Client: Which surface does this binder cover? The target is an archaeal muconolactone isomerase domain-containing protein, and the binder is a 94-residue minibinder.

Target: MATYFGLWKANTSLPPPPTPAEQIKQQEGFDALLRGQLKSGRLREVHAFLEGGAGYFITGDVTEEQAFEELALWSPFVNFELHRTIPFPKASEIVLRALSKRAGKA

Starting binder: SRSRRLTRRELRRLSRSDRITYRAAVRTLRRLKRMLRRGSRRFSRARIEALIDRAASLLARFRAAVQRLPGPGSYSRTLASLMVDLFGIKGEVD

In silico complex, binder last:
Amino acid sequence: MATYFGLWKANTSLPPPPTPAEQIKQQEGFDALLRGQLKSGRLREVHAFLEGGAGYFITGDVTEEQAFEELALWSPFVNFELHRTIPFPKASEIVLRALSKRAGKA
Amino acid sequence: SRSRRLTRRELRRLSRSDRITYRAAVRTLRRLKRMLRRGSRRFSRARIEALIDRAASLLARFRAAVQRLPGPGSYSRTLASLMVDLFGIKGEVD
């Protein structure tokens, strides 16, 4: 299990709904989906950038399959760039272990 | 009842299998909407969730069909409209 960091971008190839009423319904649907994902803890944070049309999110601690399942619901509305993360102290520990091996070989 | 439907012309461009998938998705969403209007407490949560899962699966298959089309623009709008219906239904059940 891991925390994922993601960038999201609105799919600009999908034209907006033709009426304001339909646009509101779409936004309400997004809000409903997002609310459920946040309540489950599979999403921890979701943010929009002030320039619009893009943002970032941070998952809870999830499997790769769970991360994919949560993101698949957003297609065709959103494109994703997804990164699996580890805490920096753990990343540093791995680097130090690798460097110590190289120093021992010398 | 308010989601965009494919036109007769748009339907003819799909395979028979993809048309069946599309129509099943629409029917499943309509059934869910009727159940929720009558009161979700009148039906088991497990039954409602199974129908939501079926609608999601059918829409995933329809999405794959749309992705295979050259220039899928108008089909993508219909898919998006149906997905928004599903999201609203999920929100009501949660």
């Amino acid at each position: 299990m891991a925390t994922y960091f993601g960038l999201w971008k609105a799919n600009t190839s999908l034209p907006p709904p033709p009426t304001p009423a339909e646009q509101i319904k779409q936004q309400e649907g997004f809000d409903a989906l997002l609310r459920g994902q946040l309540k489950s803890g599979r999403l921890r944070e979701v943010h929009a950038f002030l320039e619009g049309g893009a943002g970032y999110f941070i998952t809870g601690d999830v499997t790769e399959e769970q991360a994919f399942e949560e993101l698949a619901l957003w297609s065709p509305f959103v494109n994703f760039e997804l990164h699996r993360t580890i805490p920096f102290p753990k990343a540093s520990e791995i680097v130090l272990r690798a460097l110590s091996k190289r120093a021992g070989k010398a | 009842s308010r989601s965009r439907r494919l036109t007769r012309r748009e339907l003819r461009r799909l395979s028979r299998s993809d048309r069946i998938t599309y129509r099943a998705a629409v029917r499943t969403l309509r059934r869910l909407k009727r159940m929720l209007r009558r009161g979700s407490r009148r039906f088991s949560r497990a039954r409602i969730e199974a129908l939501i899962d079926r609608a999601a699966s059918l829409l995933a298959r329809f999405r794959a069909a749309v992705q295979r089309l050259p220039g899928p623009g108008s089909y993508s709008r219909t898919l998006a409209s149906l997905m928004v219906d599903l999201f609203g239904i999920k929100g009501e059940v949660d």

Consultant: It covers a mostly helical surface, where the target's Phe30, Leu33, Leu73, Pro76 and Phe77 form a hydrophobic patch bordered by Leu14, Lys25 and Gln26. The binder lays its fourth helix across it. All the structures and outcomes here are computed, and none has been measured.

Client: Take L79F/A80I/V84G/F87Y, in that helix. Leu79 touches the target's Pro76, Ala80 its Leu14 and Phe77, Val84 its Lys25, Gln26 and Phe77, and Phe87 much of the patch. Would this mutant lose grip?

Consultant: Yes, its predicted grip loosens, and it sits differently. Phe79 meets the target's Leu73, Ile80 moves to Phe30, Leu33, Trp74 and Phe77, and Gly84 only grazes Ala32 and Leu33. Tyr87 shifts toward Gly36 and Gln37 and hydrogen-bonds to Glu70. The new arrangement apparently fits less well, though no single substitution can be blamed.

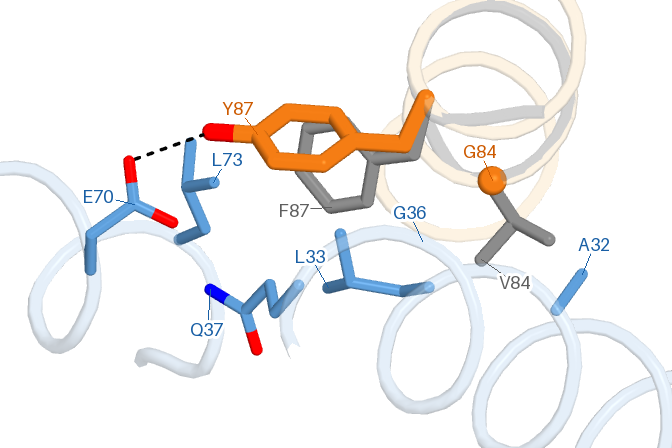
F87Y and V84G near the target's Leu33 and Glu70, with the old binder laid onto the new pose, old side chains gray, new ones orange and target residues blue. Each close-up shows one of several predicted models, with close polar atoms joined by dashes; a bond that most other predictions lack is treated as absent in the text.

Client: I'm deciding whether to order F87M. The binder's Phe87 lies against the target's Gly29, Phe30, Leu33, Leu73 and Phe77. Is the mutant better or worse than the running best?

Consultant: Neither, predicted binding is about the same. Met87 gives up Gly29, keeps the others and reaches Trp74. Elsewhere, the binder's Arg63 and Met83 gain the target's Pro76, while its Arg77 loses Pro15. A flexible hydrophobic chain seems to serve as well as the ring. The starting design remains the running best.

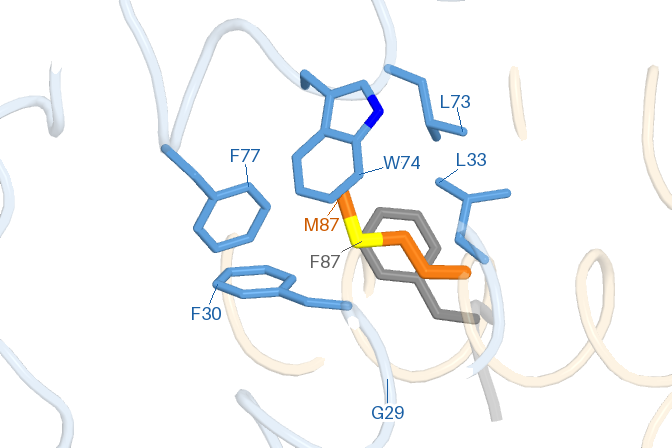
F87M among the target's Phe30, Leu33, Leu73, Trp74 and Phe77.

Client: Does S3L/R63E/L79W/A80L damage the interface? Ser3 brushes the target's Lys25. Arg63, in the third helix, touches its Ser75 and hydrogen-bonds to the Ala72 backbone, while Leu79 and Ala80 cover Pro76, Leu14 and Phe77.

Consultant: Yes, predicted binding suffers badly, and the binder has no reliable placement. Glutamate cannot donate arginine's hydrogen bond, and the larger side chains may crowd the surface, but those effects can't be separated.

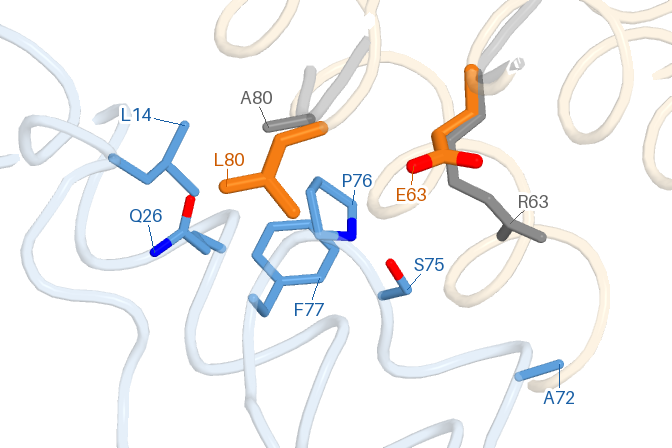
A80L and R63E overlaid near the target's Leu14, Ala72, Ser75 and Phe77.

Client: Would F87S, replacing the ring that sits in the target's hydrophobic patch, lose grip?

Consultant: Yes, the predicted grip loosens drastically, leaving no dependable contacts. Serine is small and polar, so it probably leaves bare the surface that phenylalanine or methionine covers.

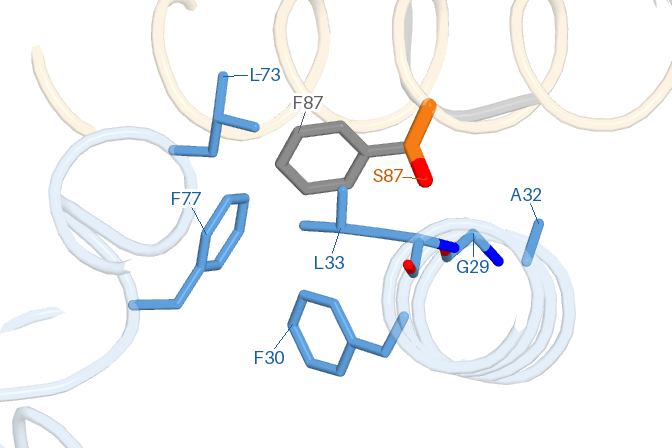
F87S overlaid near the target's Phe30, Leu33, Leu73 and Phe77.

Client: The binder's Lys90, in the fourth helix, only grazes the target's Leu33. Is K90E better or worse than the running best?

Consultant: Far worse in the prediction, with the binder's position uncertain. That faint contact doesn't explain it. The reversed charge may be repelled by the target's Glu69 and Glu70, or may disturb the binder itself.

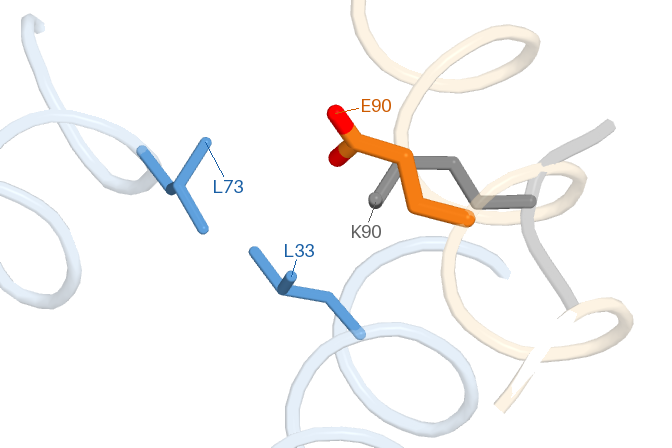
K90E beside the target's Leu33 and Leu73.

Client: Can you tell me whether R63A harms the interface? It removes the binder side chain that meets the target's Ala72 and Ser75.

Consultant: It does, and the predicted loss is large, with no clear docking. Alanine has neither the reach nor the side-chain hydrogen-bond donors of arginine, which suggests that this polar contact helps position the binder.

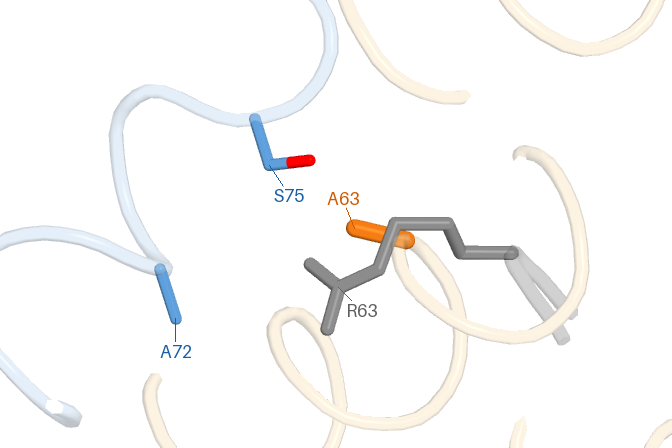
R63A beside the target's Ala72 and Ser75.

Client: Would S3R/R63Q/F87L/K90F loosen the grip? Ser3 and Lys90 lightly touch the target's Lys25 and Leu33, Arg63 bonds to its Ala72, and Phe87 covers the patch.

Consultant: Yes, greatly, by prediction, and no convincing complex forms. Positions 63 and 90 have each proved sensitive alone, so this doesn't show that leucine is unsuitable at 87.

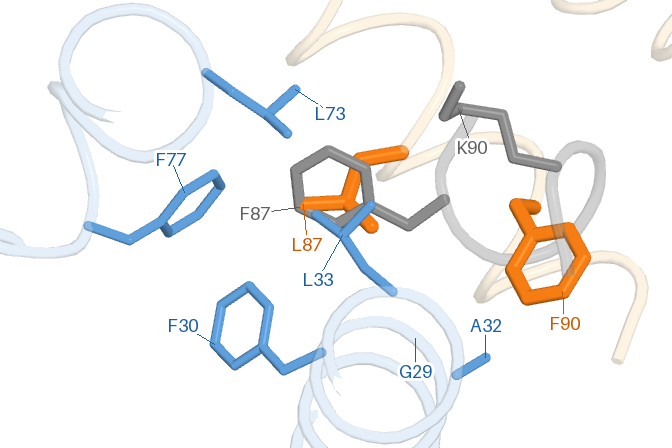
F87L and K90F near the target's Phe30, Leu33, Leu73 and Phe77.

Client: Should I order S3Q/V84I/D85S/D94F over the running best? Ser3 skims the target's Lys25, Val84 touches Lys25, Gln26 and Phe77, Asp85 forms a salt bridge with Lys25, and the terminal Asp94 skims Gly36.

Consultant: Predicted binding drops steeply, and the arrangement is unresolved. Serine has no charge to pair with the target's Lys25, a plausible cost, although the accompanying substitutions could matter as much.

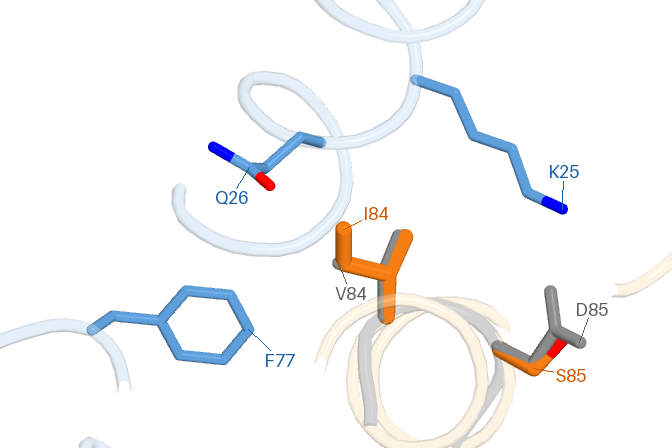
V84I and D85S overlaid near the target's Lys25, Gln26 and Phe77.

Client: Does R2L/R77I/L79R/A80T damage the interface? The binder's Arg2 grazes the target's Lys25, Arg77 touches its Pro15, Leu79 its Pro76, and Ala80 its Leu14 and Phe77.

Consultant: Yes, binding is expected to suffer severely, and the model can't place the binder reliably. Putting a charge at 79 and a hydroxyl at 80 against nonpolar surface may contribute.

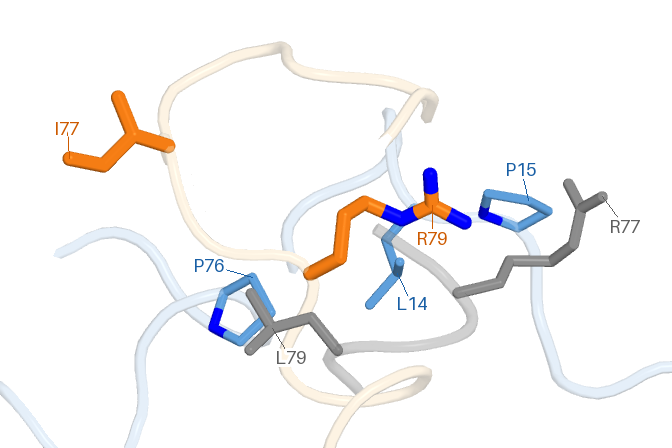
R77I and L79R overlaid near the target's Leu14, Pro15 and Pro76.

Client: Would R63H/A80T/M83V/D85E lose grip? Arg63 meets the target's Ala72 and Ser75, Ala80 and Met83 both touch its Phe77, and Asp85 pairs with its Lys25.

Consultant: Yes, the modelled grip is much weaker, with no trustworthy contacts. Histidine and valine are shorter than the residues they replace. Threonine and valine also branch close to the backbone, which helices tend to disfavor. Any of these could be responsible.

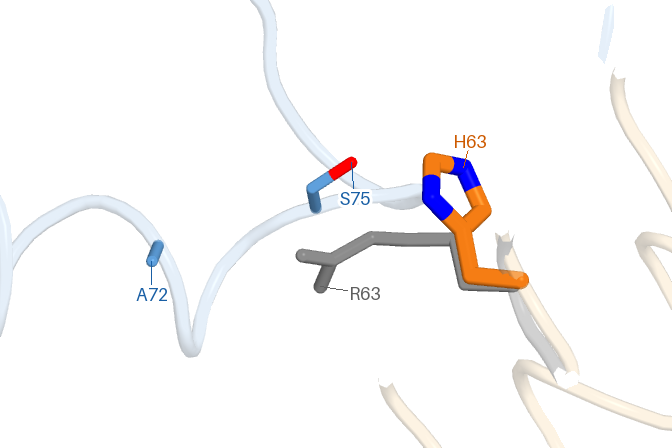
R63H overlaid near the target's Ala72 and Ser75.

Client: The binder's Gly88, in the fourth helix, has no steady contact with the target. Is G88M better or worse than the running best?

Consultant: Better, predicted binding improves. Met88 rests against the target's Glu28 and Gly29, and the binder's Arg4 now touches Pro18 and forms a salt bridge with Glu22. The target's Gly29 has no side chain, so methionine probably fills the space above it. Replacing glycine may also steady the binder's helix. This mutant becomes the running best, and I compare against it from here.

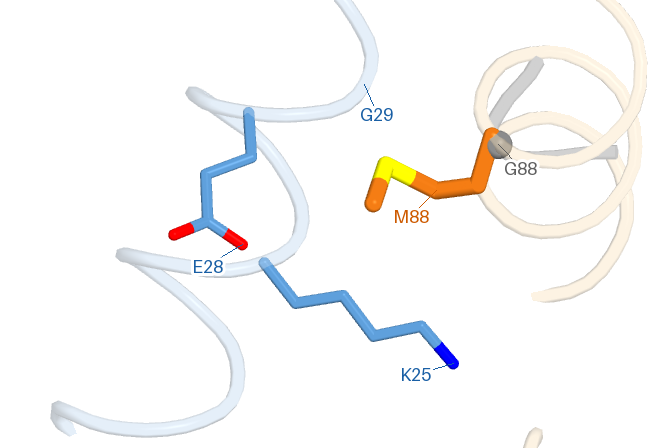
G88M beside the target's Lys25, Glu28 and Gly29.

Client: Does R63K/R77F/M83L/V84H harm that interface? Arg63 now touches the target's Ser75, Arg77 its Pro15, Met83 its Leu73 and Phe77, and Val84 its Lys25, Gln26 and Phe77.

Consultant: Yes, predicted binding falls sharply, and no binding mode stands out. Histidine may be too bulky or polar for the valine's place, but even the conservative substitutions at 63 and 83 can't be cleared.

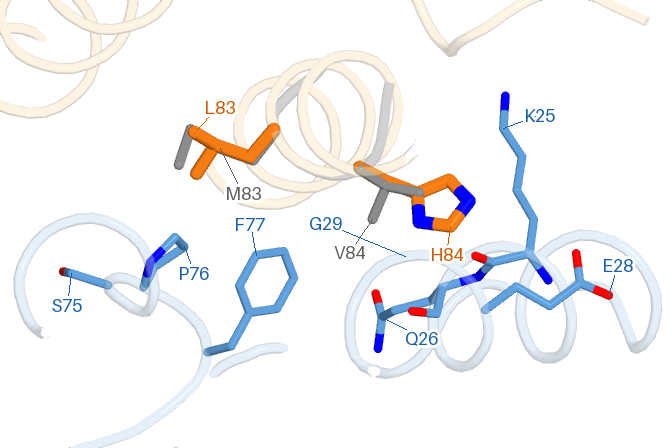
V84H and M83L overlaid near the target's Lys25, Gln26 and Phe77.

Client: Would M83K alone cost grip, given that the binder's Met83 lies on the target's Leu73 and Phe77?

Consultant: Yes, a great deal in the prediction, and the docking becomes unreliable. Lysine is roughly as long as methionine, so the likely problem is a charge pressed against hydrophobic residues, with less water to stabilize it.

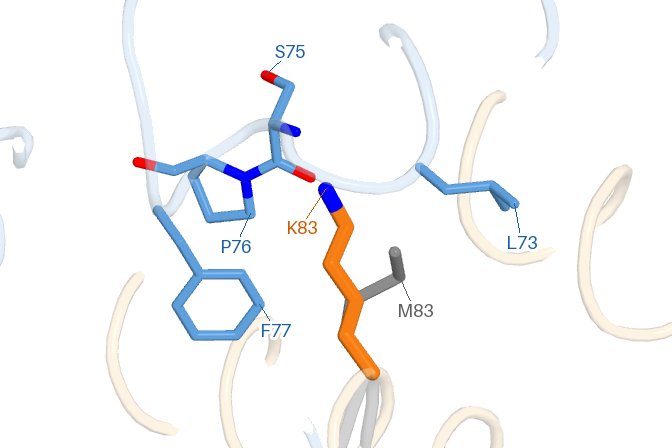
M83K overlaid near the target's Leu73, Pro76 and Phe77.

Client: I'm considering D94Q. Asp94, on the binder's terminal loop, now rests on the target's Gly36. Better or worse than the running best?

Consultant: Much worse, as computed, with no settled position on the target. The change removes a negative charge, but the known contact doesn't account for so large an effect.

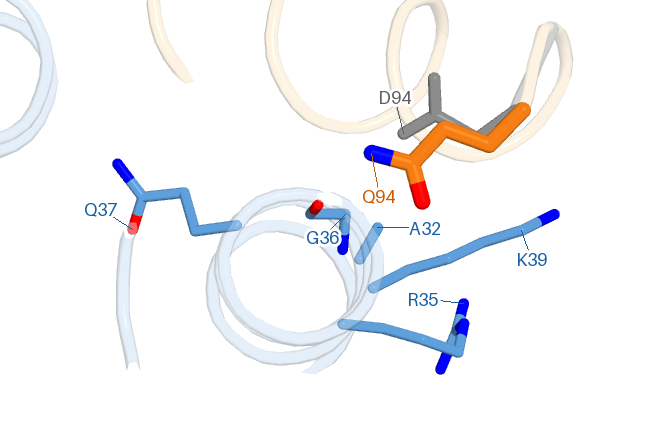
D94Q overlaid near the target's Arg35, Gly36, Gln37 and Lys39.

Client: Does S1T/M83R/V84E/G91N damage the interface? Ser1 and Gly91 just brush the target's Lys25 and Ala32, while Met83 and Val84 flank its Phe77.

Consultant: Yes, the predicted damage is heavy, and the complex is poorly defined. Charging both hydrophobic positions is the likeliest cause. That agrees with M83K, though nothing is isolated here.

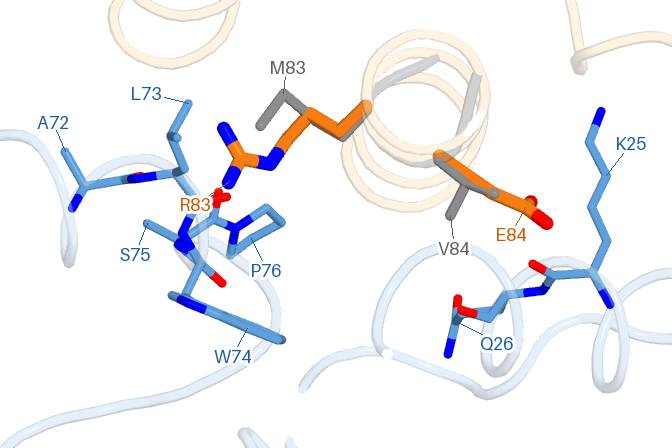
V84E and M83R overlaid near the target's Lys25, Gln26 and Leu73.

Client: Would R63N/M83V/F87D/M88Y lose grip? Arg63 touches the target's Ser75, Met83 and Phe87 cover the patch, and Met88 lies on Glu28 and Gly29.

Consultant: Yes, its expected grip is far looser, with no credible placement. Aspartate at 87 is short and charged, so it probably suits the patch no better than serine does. The other substitutions may add to the loss.

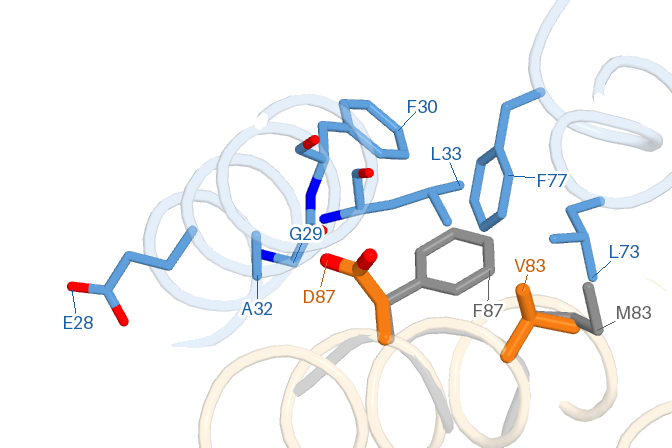
F87D and M83V overlaid near the target's Phe30, Leu33, Leu73 and Phe77.

Client: Is S1D/R63E/A80K/K90R better or worse than the running best? Ser1 grazes the target's Lys25, Arg63 touches its Ser75, Ala80 its Leu14 and Phe77, and Lys90 its Leu33.

Consultant: Far worse by prediction, and I can't assign new contacts. The charge reversal at 63 and a lysine facing nonpolar residues at 80 are both reasonable suspects.

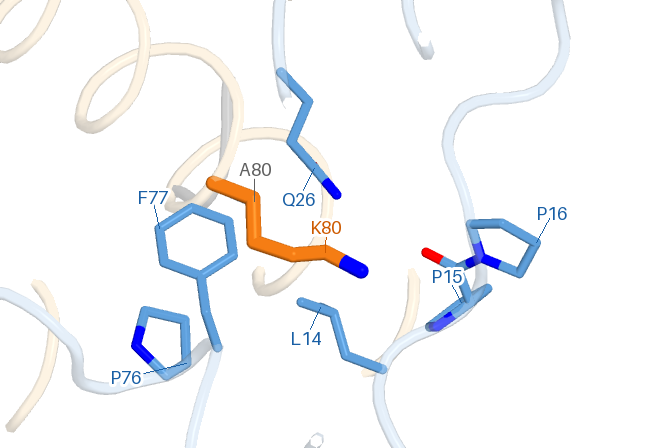
A80K overlaid near the target's Leu14, Pro76 and Phe77.

Client: Can you tell me whether R77K/A80Y/F87M/D94L damages the interface? Arg77 touches the target's Pro15, Ala80 its Leu14 and Phe77, Phe87 the patch, and Asp94 its Gly36.

Consultant: No, it is predicted to benefit binding. Lys77 moves to the target's Pro18, and Tyr80 adds Pro76 to Leu14 and Phe77. Met87 again trades Gly29 for Trp74, and Leu94 spans Gly36, Gln37 and Arg42. The binder's Leu86 also gains Leu73, though its Lys90 comes near the like-charged Arg42.

Broader nonpolar coverage may explain the gain. F87M alone is neutral in the starting design, which points toward the other substitutions without singling one out. All four are carried forward.

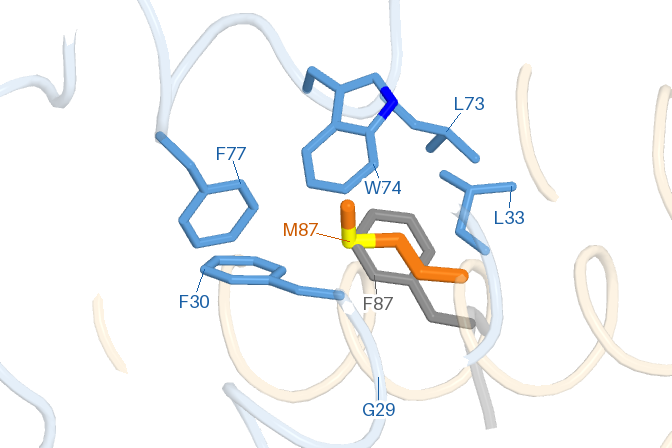
F87M beside the target's Phe30, Leu33, Leu73, Trp74 and Phe77.

Client: Which design is best overall?

Consultant: That one, R77K/A80Y/F87M/G88M/D94L relative to the start. It is predicted to bind far better than the starting design, with a confidently modelled interface.

Final binder: SRSRRLTRRELRRLSRSDRITYRAAVRTLRRLKRMLRRGSRRFSRARIEALIDRAASLLARFRAAVQRLPGPGSYSKTLYSLMVDLMMIKGEVL

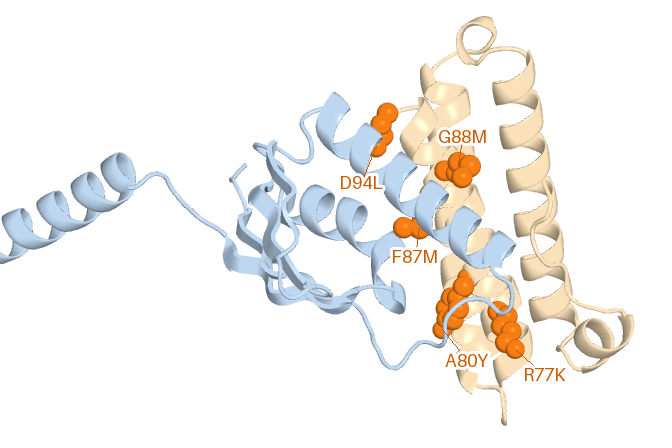
The whole final complex, with the target pale blue, the binder pale orange and side chains that differ from the start as orange spheres.

Client: So what does this target want from a binder?

Consultant: The predictions favor a helix with a broad hydrophobic face. That means methionine at binder position 83 and methionine or phenylalanine at 87, covering the target's patch around Leu73 and Phe77, plus methionine at 88 over Gly29. The best design also has Tyr80, Val84 and Leu94, though none is tested alone.

Around that face, they favor keeping the binder's Arg63, which finally hydrogen-bonds to the target's Ser75, and its Lys90, which forms a salt bridge with Glu70. The binder's Asp85 and Arg4 pair with the target's Lys25 and Glu22, though their individual value is unknown.

They argue against a charge at 83, a small polar residue at 87, shortening 63, reversing the charge at 90 and glutamine at 94. Even a lightly touching residue can matter, so a faint contact is no assurance that it is safe to replace.